# Editing a minibinder against C-X-C motif chemokine 10

The target is C-X-C motif chemokine 10 from Macaca mulatta.

Target sequence: IPLSRTVRCTCISISNQPVNPRSLEKLEIIPPSQFCPHVEIIATMKKKGEKRCLNPESKAIKNLLKAVSKERSKRSP

Starting binder sequence: SDEERFAQEVNDGVIMVWTLDRLGIDDLDVVRDFARDISIRVLREVIRVLKELGIGPRFVRVLEEVLREKES

The predicted pose of the binder on its target:
């Protein structure tokens, strides 16, 4: 009998610091899975490859996720 | 603080447009809805930053249309 189930999300915490678009290398949107029940929004910085997790509850990020979801539906044969 | 919240709202909005532009997603309605849902002050600053960076001119036009609506 397992003592606990390990959640294996990439994000441990949501960054409070603003992310400067000039310093962005990429932005990853990871959908929920059996290992992580939450959507994860991960910004990778140009300097040192630092990763920061964005708040999926912000108005801007919610709108981004809405647009991405709609686009993926259109591309499905 | 209020200043930190303002900066975060601006930054998130710029990141949204930057990401849509890089992904090739041309969902103008989502951008319009976002613009209507934020303050004039935040919207102005998002537009200013996007223009400075040369990001998403089609999205910037939509943001400017909403700004005119809010200011009229």
């Amino acid at each position: 009998i397992p003592l606990s189930r390990t959640v294996r999300c990439t994000c441990i915490s949501i960054s409070n610091q603003p992310v400067n678009p000039r310093s962005l290398e990429k932005l990853e949107i990871i959908p929920p899975s059996q290992f992580c029940p939450h959507v994860e929004i991960i910004a990778t910085m140009k300097k040192k490859g630092e990763k920061r997790c964005l708040n999926p509850e912000s108005k801007a990020i919610k709108n981004l996720l809405k647009a991405v979801s709609k686009e993926r539906s259109k591309r499905s044969p | 603080s209020d200043e930190e919240r303002f900066a975060q709202e601006v930054n998130d909005g710029v990141i949204m447009v930057w990401t849509l532009d890089r992904l090739g997603i041309d969902d103008l309605d989502v951008v319009r809805d976002f613009a209507r849902d934020i303050s004039i002050r935040v919207l102005r600053e998002v537009i200013r930053v996007l223009k400075e960076l040369g990001i998403g001119p089609r999205f910037v036009r939509v943001l400017e249309e909403v700004l005119r609506e809010k200011e009229s």

All structures and binding effects described here are computed, not measured.

## Trial 1: I25N

Binder I25, in the loop after helix 1, rests against target V68 and E71. Once I25N is introduced, the predicted interaction persists essentially unaltered. The asparagine hydrogen-bonds to the backbone of target A67, which may offset the lost packing. The starting design remains the parent sequence, on which the next edit is made.

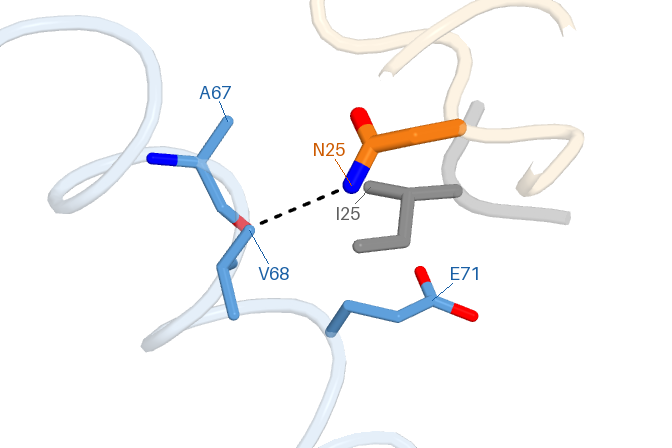
I25N near target A67, V68 and E71, with the old side chain gray, the new one orange and target residues blue. These views use one predicted model apiece and draw its polar contacts as dashes; a bond that most other predictions lack is treated as absent in the text.

## Trial 2: L53W

Binder L53, on helix 3, touches target P21 and R22. Carrying L53W, the binder forms a predicted interaction that roughly matches that of the parent sequence. The tryptophan lies against target R22 and adds a backbone hydrogen bond to it but leaves P21, probably an even exchange. The edit is not kept.

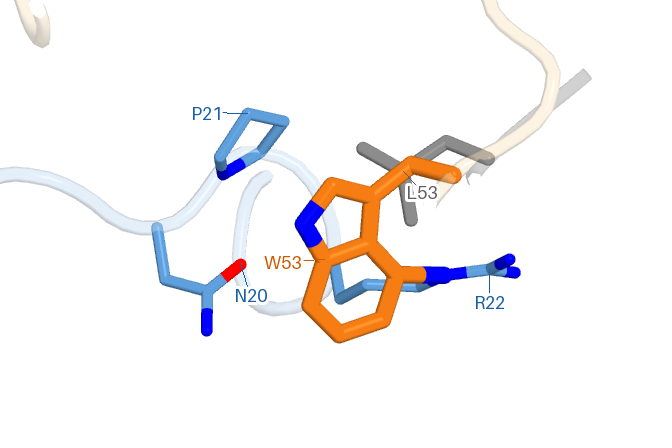
L53W beside target N20, P21 and R22.

## Trial 3: F34W+L53E

Binder F34, on helix 2, touches target A60, while binder L53 meets target P21 and R22. Built from the parent sequence, the F34W+L53E variant is predicted to be the stronger binder, and both edits carry forward.

The larger ring spans target K59, A60 and N63, and the glutamate forms a salt bridge with positively charged target R22. The binder's own R22 also gains a hydrogen bond to the backbone of target E25. Broader packing and charge pairing could both help, but this trial cannot separate them.

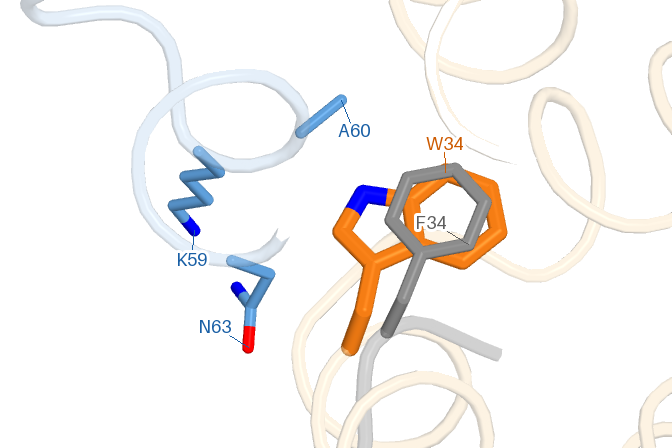
F34W beside target K59, A60 and N63.

## Trial 4: T19A

Binder T19, on helix 1, sits against target L27 and L64. The modelled interface after T19A is plausibly a little more stable, so the edit joins the parent sequence. Alanine touches only target L64. Removing a polar hydroxyl from between two leucines may repay the lost contact.

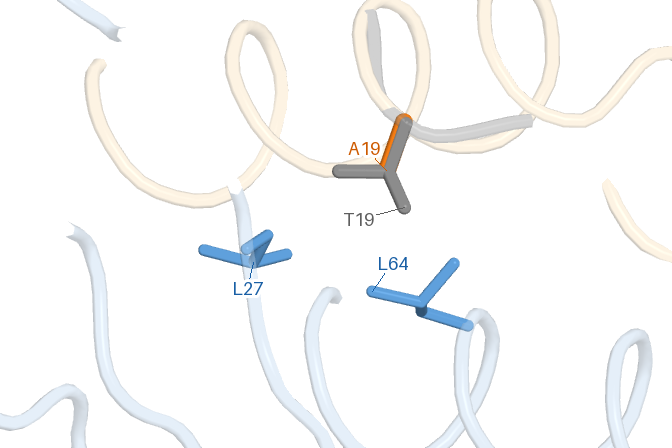
T19A beside target L27 and L64.

## Trial 5: A19F

Binder A19 now offers target L64 just a methyl group. Once A19F is introduced, the computed interaction stays about the same. The ring reaches target L27, I29 and L64, a chemically suitable hydrophobic patch, but accommodating its bulk may cancel the benefit. Alanine stays.

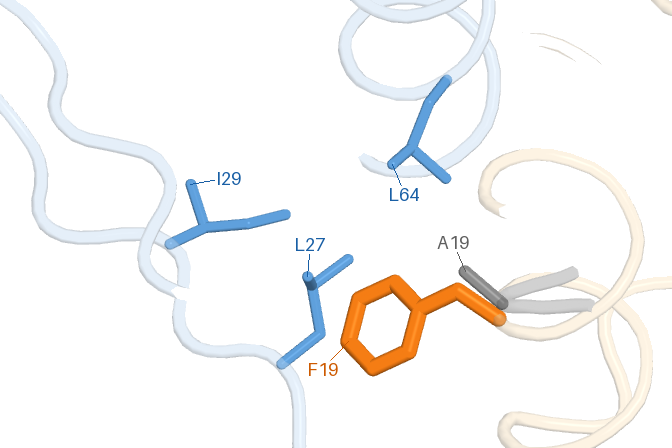
A19F among target L27, I29 and L64.

## Trial 6: L23R

Binder L23, late in helix 1, only grazes target V68 and R75. Carrying L23R, the binder is predicted to interact more strongly than the parent sequence, and the edit is kept. Arginine hydrogen-bonds to the backbone of target L27. Reaching this strand seems to outweigh any repulsion from the nearby positive charge of target R72.

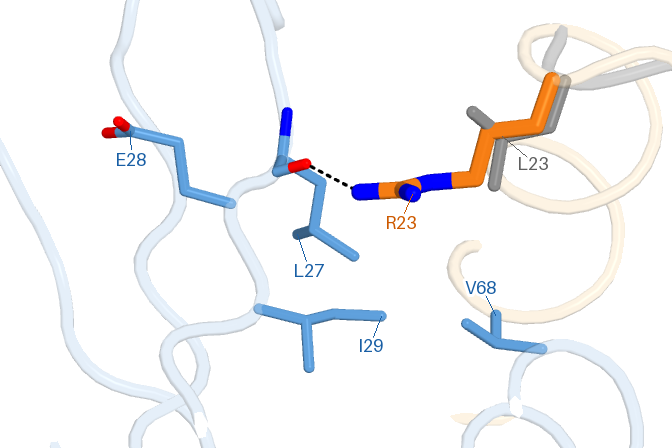
L23R near target L27, E28, I29 and V68.

## Trial 7: W34F

Binder W34 covers target K59, A60 and N63. The W34F variant, which restores the original residue, is predicted to be neither stronger nor weaker than the parent sequence. Phenylalanine touches the same three residues, although binder D37 loses its salt bridge with target K59. Either aromatic ring appears sufficient in this setting, and W34 stays.

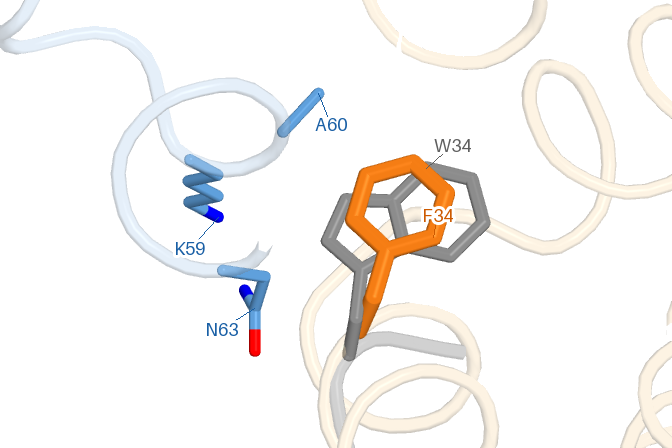
W34F against target K59, A60 and N63.

## Trial 8: W18I+I25N

Binder W18, on helix 1, lies against target L24 and K26, and binder I25 against target V68 and E71. The modelled interface after W18I+I25N is plausibly less stable, and neither edit is kept.

The new isoleucine touches target P21 instead, while the asparagine hydrogen-bonds to target E71 and the A67 backbone. Binder R23 loses its bond to target L27. Since I25N alone changes little in trial 1, suspicion falls on W18I, though the parent sequence has changed since then.

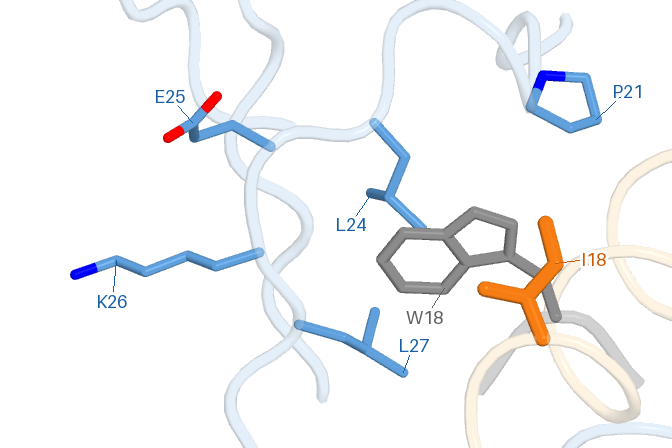
W18I near target P21, L24, E25, K26 and L27.

## Trial 9: W18F

Here binder W18, the partner of target L24 and K26, changes alone. Once W18F is introduced, the predicted interaction weakens. The smaller ring keeps target L24 but no longer reaches K26, suggesting that aromatic character alone cannot replace tryptophan's breadth or its polar ring nitrogen. The edit is dropped.

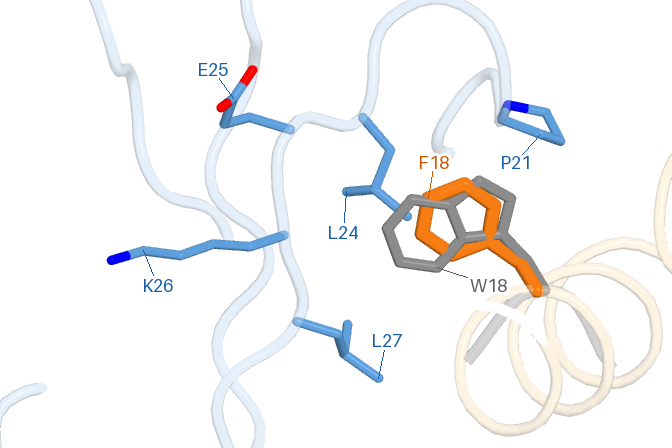
W18F near target P21, L24, E25, K26 and L27.

## Trial 10: N11W

Binder N11, on helix 1, touches target loop residues P18 and V19 and hydrogen-bonds to the V19 backbone. With N11W, the computed interaction about matches that of the parent sequence. Tryptophan spreads across target P18, V19, N20 and P21 but gives up the hydrogen bond, so gain and loss may balance. N11 is retained.

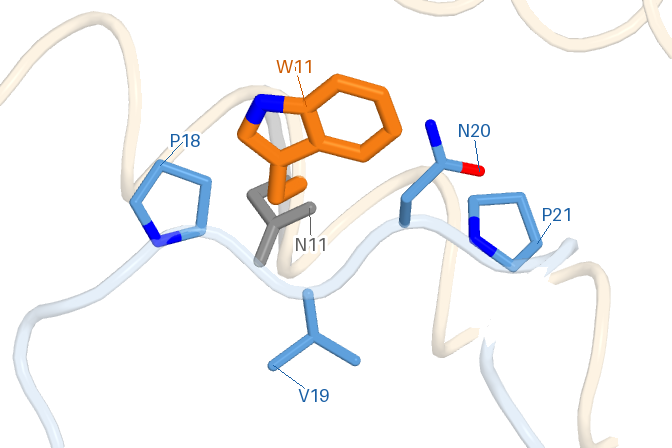
N11W along target P18, V19, N20 and P21.

## Trial 11: R23F

Binder R23 bonds to the backbone of target L27 and sits near target R72. The R23F variant is expected to bind about as well as the parent sequence. Phenylalanine exchanges the hydrogen bond and the like-charge neighbor for hydrophobic contact with target L27 and V68. Perhaps what matters is reaching L27, which the original leucine does not do. Arginine stays.

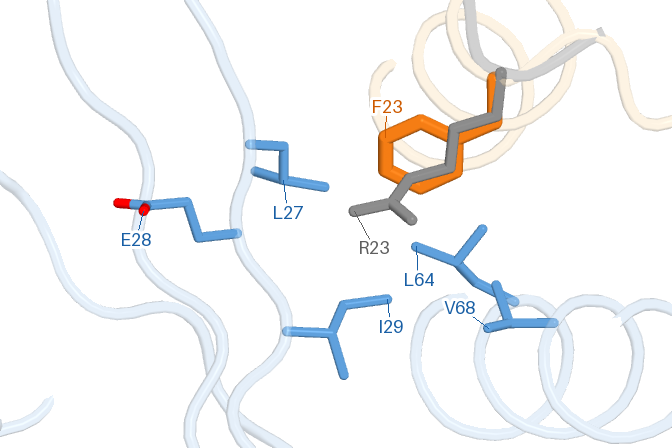
R23F near target L27, E28, I29, L64 and V68.

## Trial 12: W18D

Binder W18 still rests on target L24 and K26. The modelled interface after W18D is plausibly as stable as before. Aspartate only brushes target P21 and L24, but binder R22 gains hydrogen bonds to both their backbones, possibly compensating for the missing ring. The parent sequence is unchanged.

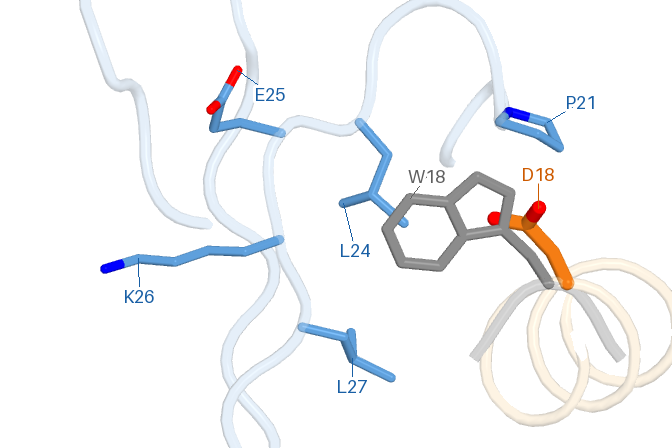
W18D near target P21, L24, E25, K26 and L27.

## Trial 13: D2E

Binder D2, at the start of helix 1, has no lasting contact with the target. Once D2E is introduced, the predicted interaction is much the same. Glutamate keeps the charge and likewise finds no partner, which probably explains the indifference. The edit is set aside.

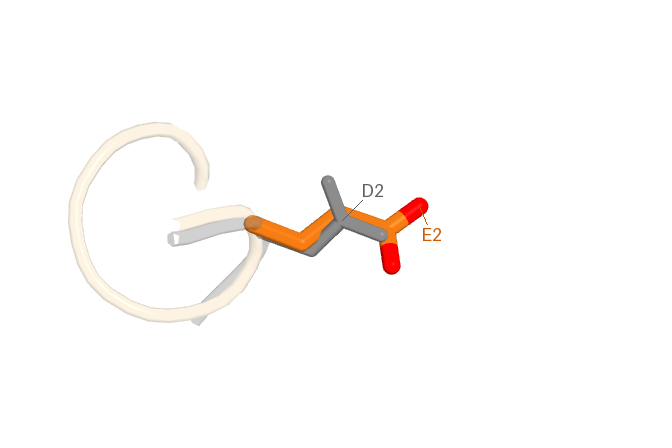
D2E, with no target residue close enough to draw.

## Trial 14: W18Q

This edit replaces binder W18, which contacts target L24 and K26, with a neutral amide. The W18Q variant is computed to be neither stronger nor weaker than the parent sequence. Glutamine touches target P21 and hydrogen-bonds to its backbone, while binder R22 bonds to the backbone of target L24.

That second bond also appears in trial 8, so it cannot guarantee compensation. The site may simply tolerate polar replacements better than smaller hydrophobic ones. W18 stays.

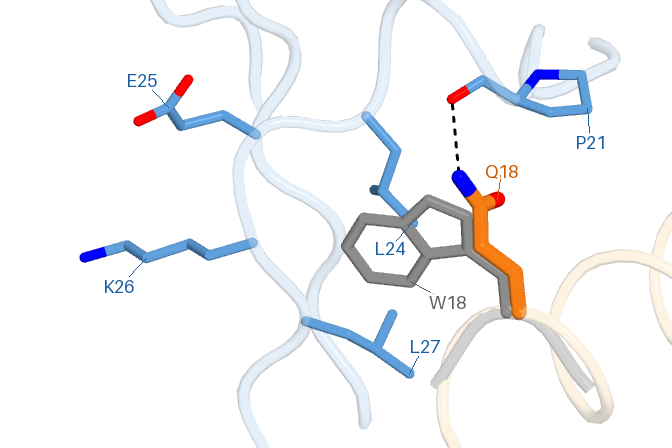
W18Q near target P21, L24, E25, K26 and L27.

## Trial 15: A19F

Binder A19 touches target L64, and binder R23 now sits one helical turn away. With A19F, the binder's predicted interaction is weaker than that of the parent sequence, so alanine is retained.

The ring again meets target L27, I29 and L64, but binder R22 and R23 lose their bonds to the backbones of target E25 and L27. In trial 5 there is no R23 bond to lose, which suggests that the cost of bulk depends on its neighbors.

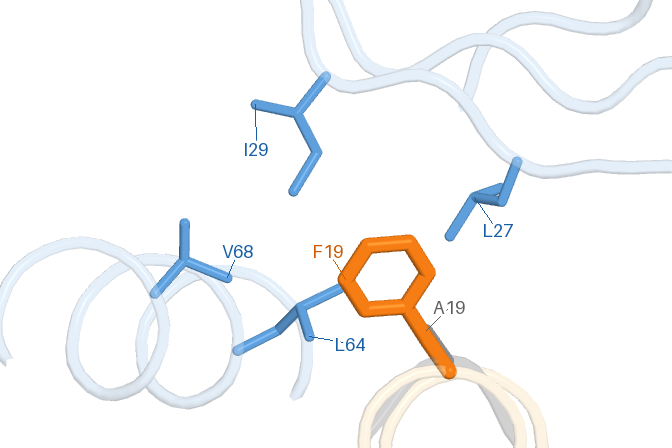
A19F among target L27, I29, L64 and V68.

## Trial 16: V30N

Binder V30, on helix 2, leans on target N63 and A67. The modelled interface after V30N is plausibly slightly more stable, and the edit carries forward. Asparagine keeps the contact with target A67 and hydrogen-bonds to both the side chain and backbone of target N63. An amide probably suits this polar partner better than valine does.

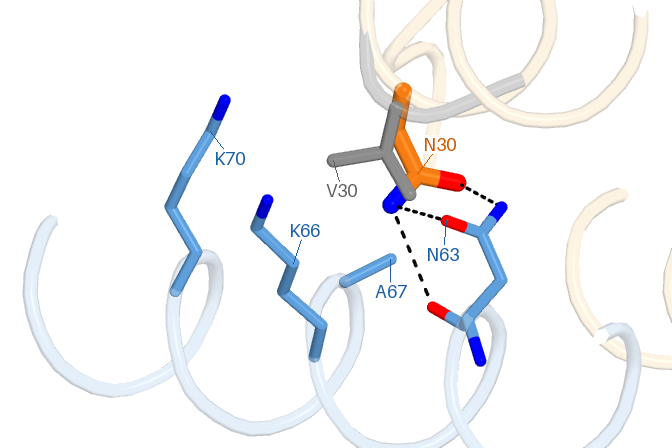
V30N beside target N63, K66, A67 and K70.

## Trial 17: E53W

Binder E53 lies against target R22 and forms a salt bridge with it. Once E53W is introduced, the predicted interaction holds about steady. Tryptophan keeps the contact without the charge pairing, so a broad ring against arginine may serve comparably. E53 stays.

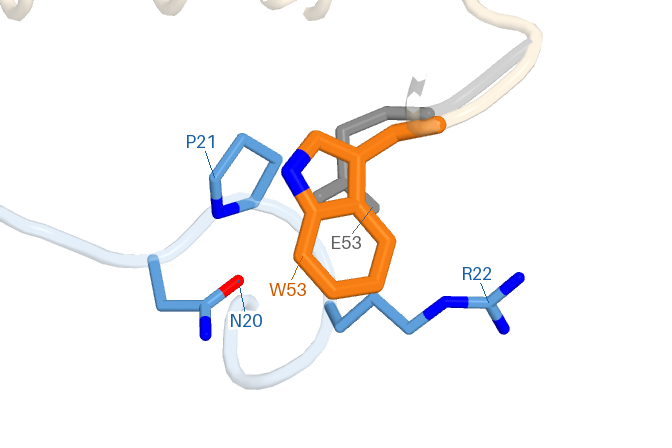
E53W beside target N20, P21 and R22.

## The final design

The best design carries T19A+L23R+V30N+F34W+L53E. It is predicted to be a far better binder than the starting design, and its interface is modelled with confidence.

Final binder sequence: SDEERFAQEVNDGVIMVWALDRRGIDDLDNVRDWARDISIRVLREVIRVLKEEGIGPRFVRVLEEVLREKES

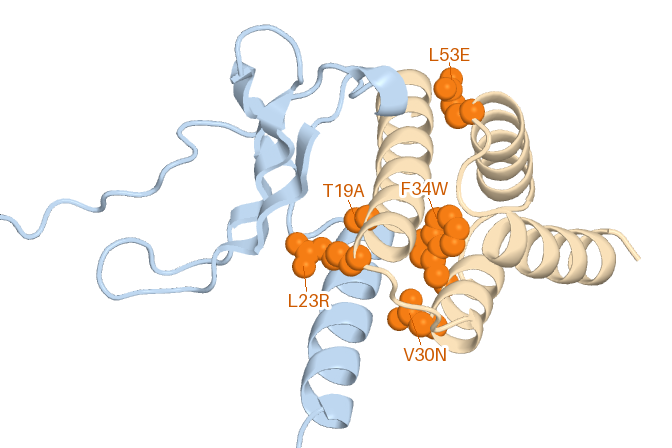
The final complex, with the target pale blue, the binder pale orange and side chains that differ from the start as orange spheres.

## What this target wants from a binder

The predictions favor a hydrophobic center bordered by hydrogen bonds. On binder helix 1, I15, M16, A19 and L20 together cover target V19, L24, L27 and L64, while binder N11, R22 and R23 bond to the target's backbone. Position 19 does best small, and position 23 with a side chain that reaches target L27, whether arginine or phenylalanine. Position 18 accepts tryptophan, aspartate or glutamine.

On binder helix 2, the models slightly favor an amide at 30 facing target N63, and accept either tested aromatic at 34. Acidic binder D27, D37 and E53 pair with target K70, K59 and R22, although the last two salt bridges can each be lost without a clear predicted penalty.

The predictions argue against bulk at binder position 19 alongside R23, against phenylalanine at 18 and, less certainly, against isoleucine there. Extra packing is not expected to help when it displaces hydrogen bonds to the target's strand at E25 and L27 together.